Side-chain swaps in a minibinder against a bacterial DUF192 domain-containing protein

The starting design was a 93-residue minibinder, modelled with a short strand and two helices lying against a bacterial DUF192 domain-containing protein.

Target sequence: MILRNSRTGAALAVRVERASTVLGRTRGLLGRSGLPQGEALLLEPCASIHTLFMRFPIDAVFLSRELLVVRAISALRPWRATRFHRGAAMAVELPEGTLARTGTREGDLLELEV

Starting binder sequence: EEEEEEEDDDDYIVLDDGGPEEREKFKKLKEKIVEEFLKLLKKIKNKSKKEKKEEFKKYRSKFEEEMEEEGFSDAKREAFRLILDNMRLMLVQ

Modelled complex:
Amino acid sequence: MILRNSRTGAALAVRVERASTVLGRTRGLLGRSGLPQGEALLLEPCASIHTLFMRFPIDAVFLSRELLVVRAISALRPWRATRFHRGAAMAVELPEGTLARTGTREGDLLELEV
Amino acid sequence: EEEEEEEDDDDYIVLDDGGPEEREKFKKLKEKIVEEFLKLLKKIKNKSKKEKKEEFKKYRSKFEEEMEEEGFSDAKREAFRLILDNMRLMLVQ
């Protein structure tokens, strides 16, 4: 799956991994030394994420069911937990710097491509 | 002193306070919450939506009591509540 910003045309990720199981959602990126460029982790349903026990920062977006960016967080450092975002149906964890590189911000519409 | 960053709504809680022992205790409790949630899901698999909500309330109350007994900071307690709120989303299928 490819995640793309409709407004800018830029790909946020070209390999999106779904973490839809309870275990997958609770583990997230735990134990990893990094998240490779072009990869992303999709958490659904999700309205809050945490970076507990991580060793690297990430970028994150919270999306509505229509893939509208409800909230965008750049460089979320380890040992953080986000607030609960009532408008969010899912969250995407991204390599640090992805939001800046793609020009992605709140209110943007994203696309998921097979 | 000087206002440094505070420009926008930062939607996160900073949790890296305390020492290594408090962080390890927090990690252990989070692992227990996840383990017990998986057991809860198996227990309530064939129960009604109402019964699932009742069982989750009991599960949640148990961990809220443990969090108070452990003496975690307000920030860490709020993080646990957010984790529990997020888990509740998976009960409604």
């Amino acid at each position: 799956m490819i995640l793309r910003n409709s407004r800018t045309g830029a790909a946020l990720a070209v390999r999106v991994e779904r973490a839809s199981t309870v275990l997958g959602r609770t583990r997230g990126l735990l134990g990893r030394s990094g998240l490779p460029q072009g990869e992303a982790l999709l958490l659904e349903p999700c309205a809050s994420i945490h970076t507990l026990f991580m060793r690297f920062p990430i970028d994150a977006v919270f999306l509505s069911r229509e893939l509208l960016v409800v909230r965008a967080i750049s460089a979320l450092r380890p040992w953080r937990a986000t607030r609960f975002h009532r408008g969010a149906a899912m969250a995407v964890e991204l390599p640090e710097g992805t939001l800046a590189r793609t020009g992605t911000r709140e209110g943007d519409l994203l696309e998921l491509e097979v | 002193e000087e206002e440094e960053e505070e420009e926008d709504d930062d939607d996160y809680i900073v949790l890296d306070d305390g020492g290594p022992e408090e962080r390890e205790k927090f990690k252990k409790l989070k692992e227990k919450i996840v383990e017990e949630f998986l057991k809860l899901l198996k227990k309530i698999k064939n129960k009604s939506k109402k019964e699932k909500k009742e069982e989750f309330k009991k599960y949640r109350s148990k961990f809220e009591e443990e969090m108070e007994e452990e003496g975690f900071s307000d920030a860490k307690r709020e993080a646990f509540r957010l984790i529990l709120d997020n888990m509740r989303l998976m009960l409604v299928q």

The binder's strand paired with the target's backbone at Trp79 and Ala81. Its second helix ran past the target's Val22, Thr26, His50 and Phe53, and its fourth helix met the target loops carrying Pro45 to Ser48, Arg83 and Phe84. All structures and effects of sequence changes described here were computed, not measured. Each variant was compared with the parent sequence, the best design up to that point.

The first variant, E4D with L15V, came out ahead in the prediction and became the parent sequence. Binder position 4 had no steady target contact with either residue. Val15, in the strand, kept leucine's contacts with the target's Leu52 and Trp79, including the backbone hydrogen bond to Trp79, but no longer reached Arg80 or Ala81. Valine's preference for strands may have helped, although neither swap was tested alone.

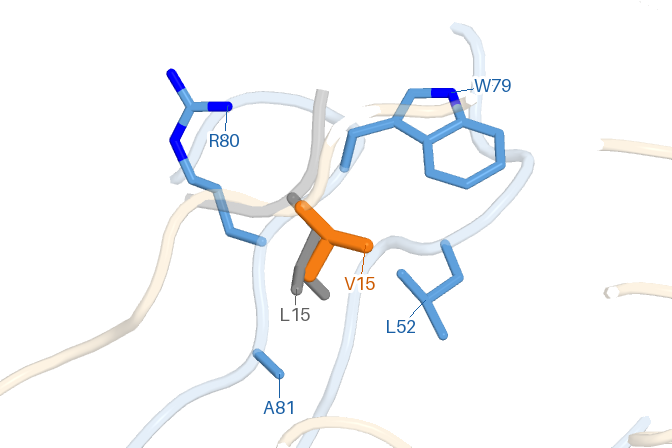
L15V beside the target's Leu52, Trp79, Arg80 and Ala81, with the old side chain gray, the new one orange and target residues blue. In every panel, a dashed line is a polar contact in that particular model; the text goes by what most predictions agree on, which may be fewer bonds.

K27Q with N86S was predicted to weaken binding greatly. In the parent sequence, Lys27 lay against the target's Phe53, and Asn86 hydrogen-bonded to the backbone of the target's Ala47 and Ser48. The variant could not be placed reliably on the target, so its contacts were unknown. Serine may have been too short to replace the amide.

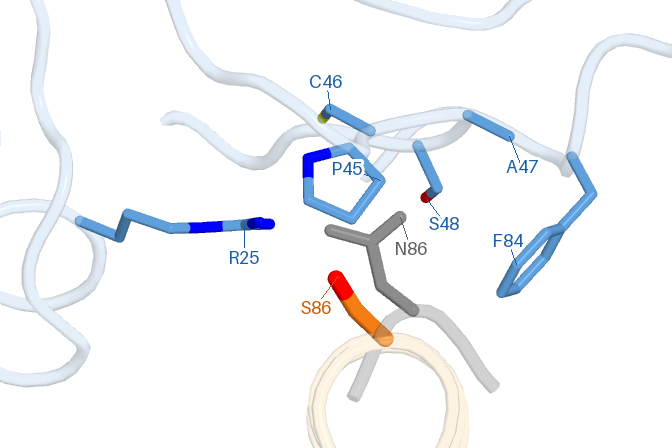
N86S with the target's Arg25, Pro45 to Ser48 and Phe84.

K30Y, a single swap in the second helix, was predicted to boost binding and was kept. Lys30 had only grazed the target's Thr26, His50 and Phe53. Tyr30 rested against His50 and Phe53 and hydrogen-bonded to His50 and the Thr26 backbone. A rigid ring with a hydroxyl appeared to suit this partly aromatic, partly polar site better than a flexible lysine.

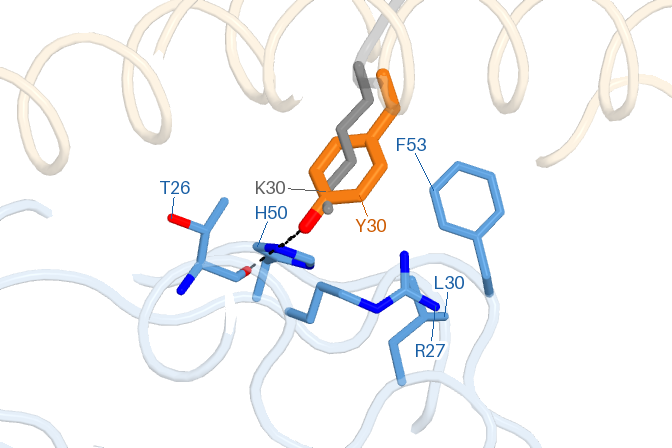
K30Y among the target's Thr26, Arg27, Leu30, His50 and Phe53.

With I13L and V15T, predicted affinity was much lower. Leu13 retained the backbone bond to the target's Ala81 but lost isoleucine's close fit against it. Thr15 added a hydrogen bond to the backbone of the target's Trp79 while giving up nonpolar contact with that residue. Either loss could have loosened the strand.

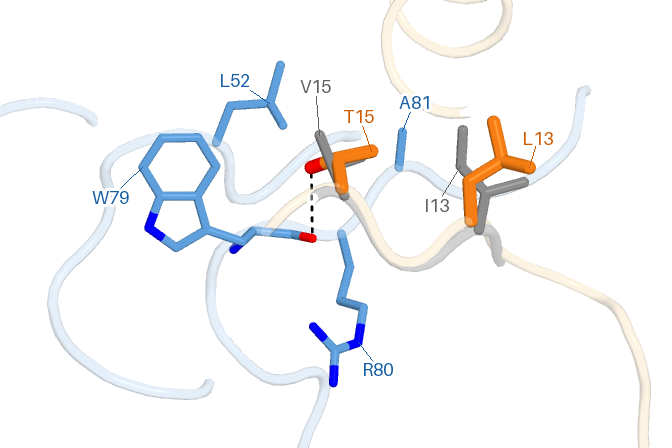
V15T and I13L beside the target's Leu52, Trp79, Arg80 and Ala81.

K27M with L89R fell far behind in the prediction. Met27 touched the target's Phe53 as lysine had. Leu89, in the fourth helix, had covered the target's Pro45, Cys46, Ala47 and Phe84, whereas Arg89 reached only Phe84, and the binder's Asn86 lost its bond to Ala47. A charged group probably fitted this nonpolar patch poorly.

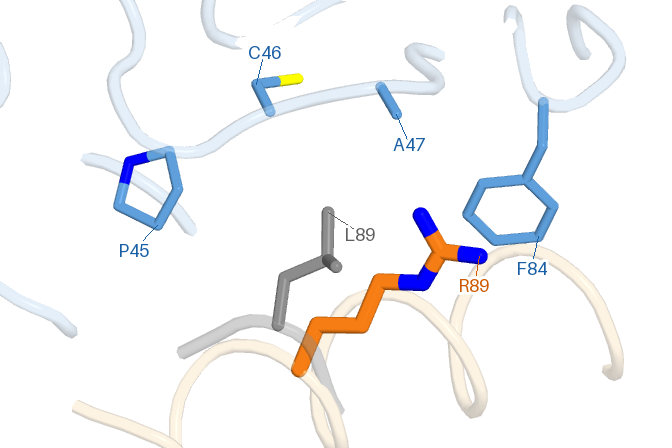
L89R at the target's Pro45, Cys46, Ala47 and Phe84.

D17E with L89V left predicted binding about the same, and the parent sequence was retained. Glu17, in the loop after the strand, stayed against the target's Trp79 and added a hydrogen bond to it. Val89 kept the target's Pro45 and Phe84 but fell short of Cys46 and Ala47. The effects may have cancelled, or both may have been small.

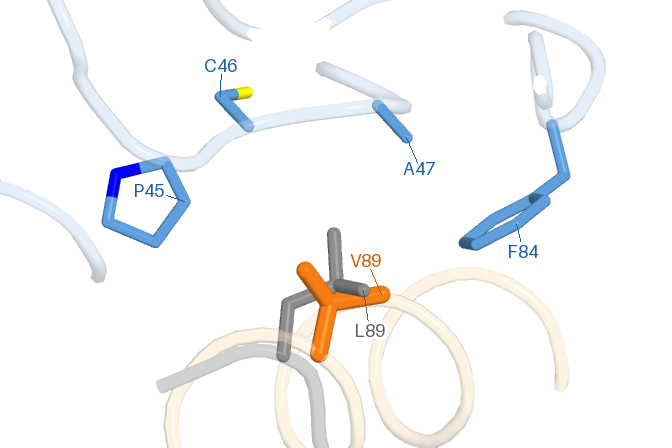
L89V at the target's Pro45, Cys46, Ala47 and Phe84.

D10E with L89F was predicted to strengthen binding, and both swaps were carried forward. Glu10 made the same backbone hydrogen bond to the target's Arg83 as aspartate had. Phe89 preserved all of leucine's partners, and the binder's Met90 gained contact with the target's Pro45. The larger ring plausibly covered the patch more fully, though its contribution was not isolated.

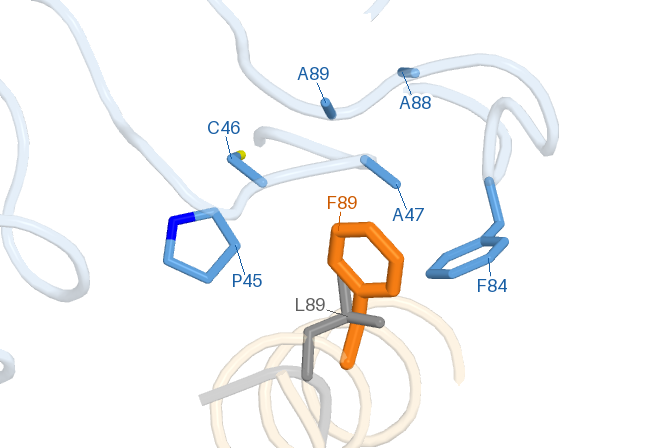
L89F with the target's Pro45, Cys46, Ala47, Phe84, Ala88 and Ala89.

For V14Y with F37L, predicted affinity was lower. Tyr14 lay against the target's Arg80, as valine had. Leu37 kept phenylalanine's contact with the target's Val22 and added Thr26, but the binder's Val34 and Leu38 lost their respective holds on Thr26 and Val22. This suggested a less favorable seating of the second helix.

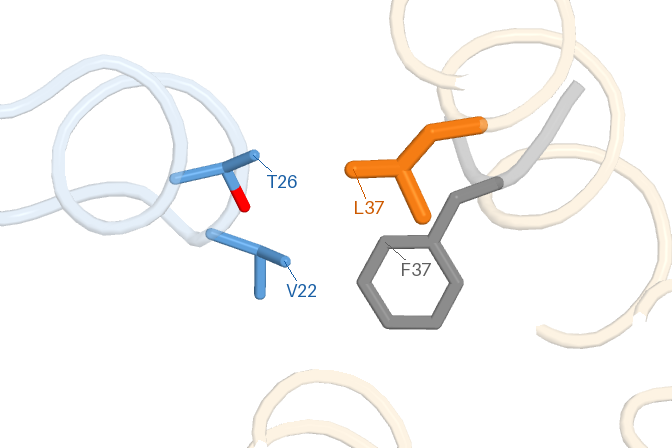
F37L beside the target's Val22 and Thr26.

I13T with Q93Y was predicted to diminish binding sharply. Thr13 maintained the strand pairing but lacked isoleucine's side-chain contact with the target's Ala81. At the binder's C-terminus, Tyr93 kept glutamine's contact with the target's Pro45 and also reached Ala89. The polar residue in the strand was the more visible defect, but either swap could have contributed.

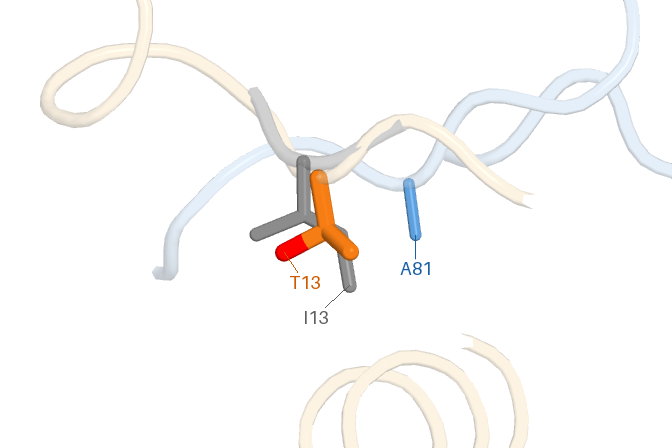
I13T next to the target's Ala81.

N86V with F89R came out far behind in the prediction. Valine cannot form side-chain hydrogen bonds, and Asn86's links to the backbone of the target's Ala47 and Ser48 disappeared. Arg89 gave up the ring's contacts with the target's Pro45, Cys46 and Ala47. Both new residues touched only the target's Phe84, so the fourth helix had largely released the neighboring loop.

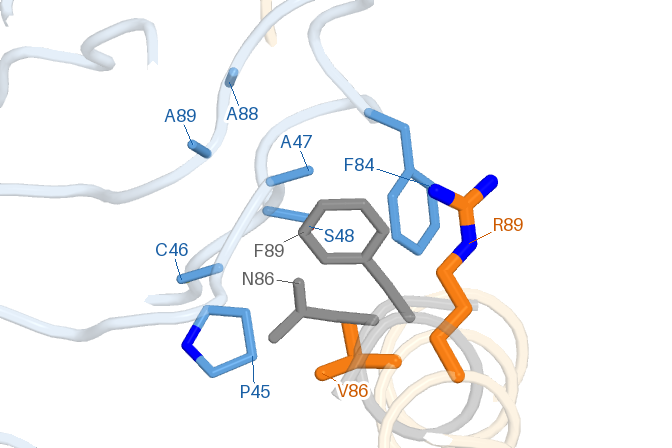
F89R and N86V with the target's Pro45 to Ser48, Phe84, Ala88 and Ala89.

D4N with F89R was predicted to weaken binding severely. Binder position 4 made no lasting contact before or after, and Arg89 again held only the target's Phe84. With the accompanying swap outside the interface, this was the clearest indication that arginine was unsuited to the nonpolar patch.

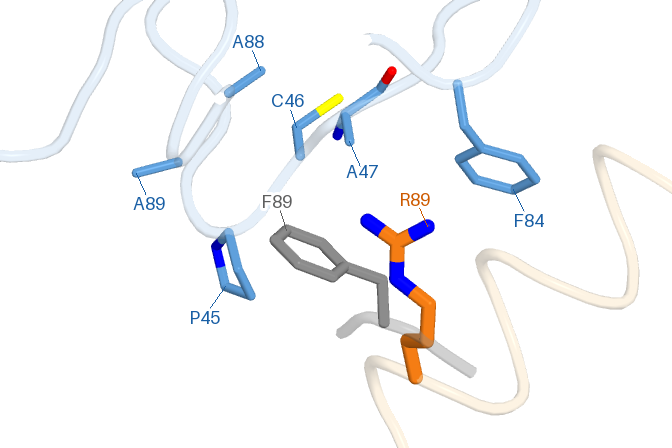
F89R with the target's Pro45, Cys46, Ala47, Phe84, Ala88 and Ala89.

A79M with M87L, both in the fourth helix, gave a far lower predicted affinity. Ala79 had only brushed the target's Leu52 and Ala81, while Met79 pressed against both and Arg80. Binder position 87 remained at the fringe of the target's Thr26. The binder's Leu82, however, lost the target's Ala81 and Arg83, suggesting that methionine crowded a tight space.

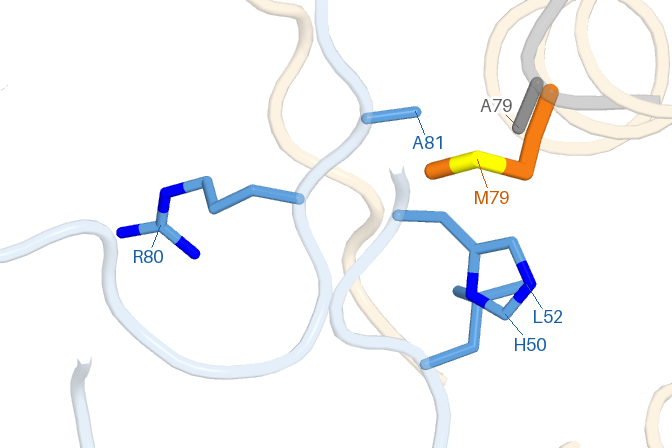
A79M among the target's His50, Leu52, Arg80 and Ala81.

I13M with L82K was predicted to diminish binding substantially. Met13 reproduced isoleucine's contacts with the target's Ala81. Lys82 also stayed on Ala81 but lost leucine's contact with the target's Arg83, and the binder's Asp85 left the target's Phe84. Repulsion between lysine and Arg83 was a plausible cause, though a cost from methionine could not be excluded.

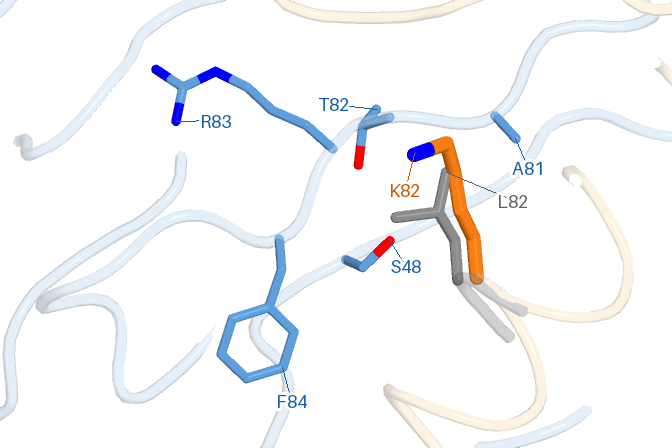
L82K with the target's Ser48 and Ala81 to Phe84.

L41Y with L82Y came out ahead in the prediction and became the new parent sequence. Tyr41 met the target's Val22 just as leucine had. Tyr82 left the target's Ala81, spread across Thr82, Arg83 and Phe84, and hydrogen-bonded to Arg83, although the binder's Tyr30 lost its bond to the target's Thr26. The broader contact at binder position 82 offered the likelier explanation, since aromatic rings sit well against both arginine and phenylalanine.

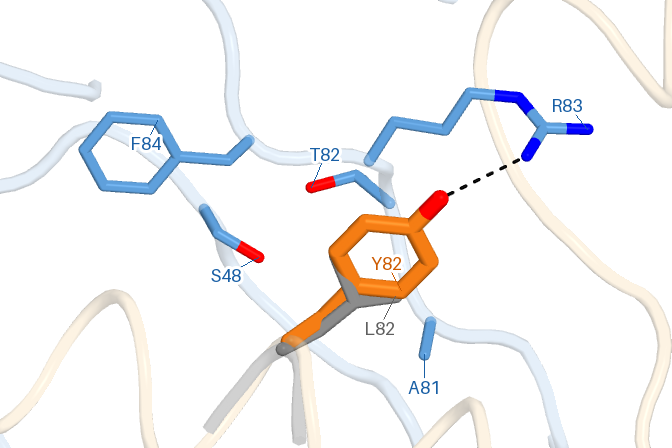
L82Y with the target's Ser48 and Ala81 to Phe84.

With K27F and N86Y, predicted affinity was far lower. Phe27 kept lysine's contact with the target's Phe53. Tyr86 hydrogen-bonded to the backbone of the target's Pro45 in place of Ala47 and Ser48, and the binder's Tyr82 lost its bond to the target's Arg83 and its contact with Phe84. The ring may have been too bulky for a site that fitted asparagine.

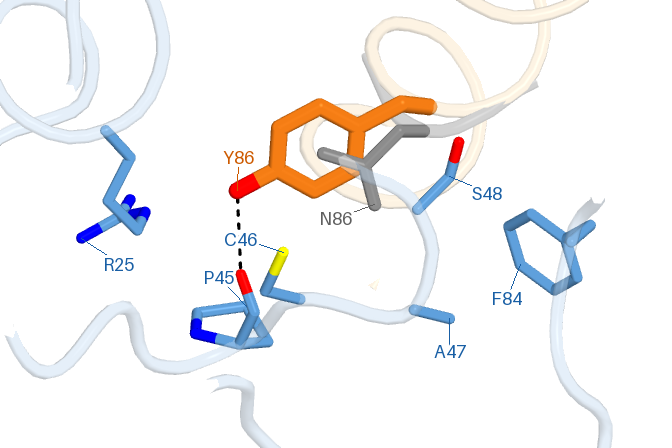
N86Y with the target's Arg25, Pro45 to Ser48 and Phe84.

F26E with Y82Q was predicted to weaken binding. The binder's Phe26 had nestled among the target's Leu52, Phe53 and Trp79, a hydrophobic cluster that Glu26 scarcely reached. Gln82 stayed against the target's Arg83 and hydrogen-bonded to the Phe84 backbone, but covered less than tyrosine had. Losing either ring could have accounted for the decline.

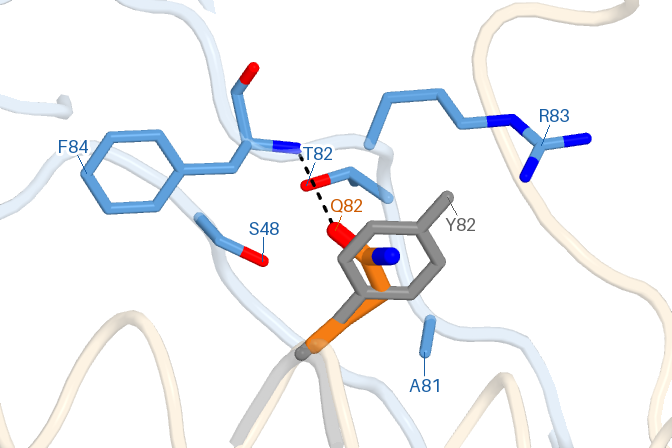
Y82Q with the target's Ser48 and Ala81 to Phe84.

D11G with K27R made essentially no difference to predicted binding and was not adopted. Gly11 lost aspartate's salt bridge to the target's Arg71 and its contact with Ile73, but kept the backbone bond to Arg83. The backbones of binder residues 9 and 10 switched from Arg83 to Arg71, perhaps compensating. Arg27 lay against the target's Phe53 as lysine had.

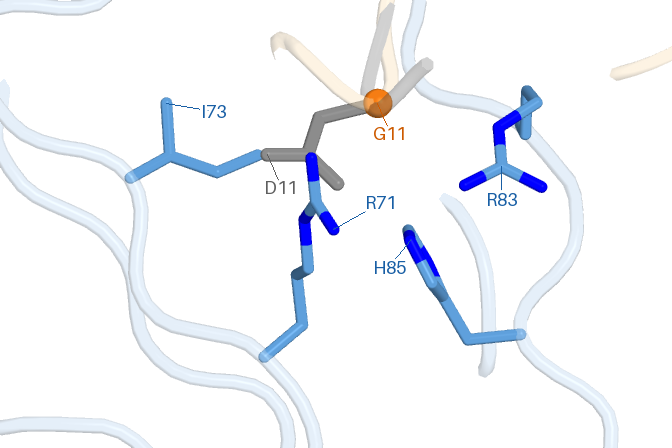
D11G near the target's Arg71, Ile73, Arg83 and His85.

The best design overall carried E4D, D10E, L15V, K30Y, L41Y, L82Y and L89F. It came out far ahead of the starting design in the prediction, and its interface was modelled with confidence.

Final binder sequence: EEEDEEEDDEDYIVVDDGGPEEREKFKKLYEKIVEEFLKLYKKIKNKSKKEKKEEFKKYRSKFEEEMEEEGFSDAKREAFRYILDNMRFMLVQ

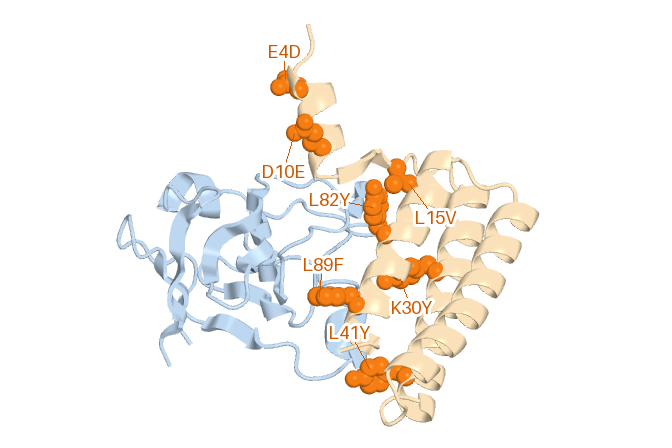
The final complex, with the target pale blue, the binder pale orange and side chains differing from the start as orange spheres.

The predictions favored a binder strand paired with the target's Trp79 and Ala81, with nonpolar, beta-branched residues at binder positions 13 and 15. They also favored aromatic side chains on the flanking helices: Tyr30 at the target's His50 and Phe53, Tyr82 along its Thr82 to Phe84, Phe89 over its Pro45 to Ala47 and Phe84, and the original Phe26 in its Leu52, Phe53 and Trp79 cluster. The binder's Asn86 appeared to supply a compact polar anchor to the target's Ala47 and Ser48 backbone. Only Tyr30 was tested alone, so the other preferences remained inferences from paired swaps.

On the binder, the changes to avoid, by these predictions, were positive charge at 82 or 89, negative charge at 26, threonine at 13 or 15, bulk at 79 and replacement of Asn86. Added contacts did not ensure higher predicted affinity, and the favored designs combined well-fitted nonpolar side chains with intact hydrogen bonds to the target's strand and its Ala47 and Ser48 loop.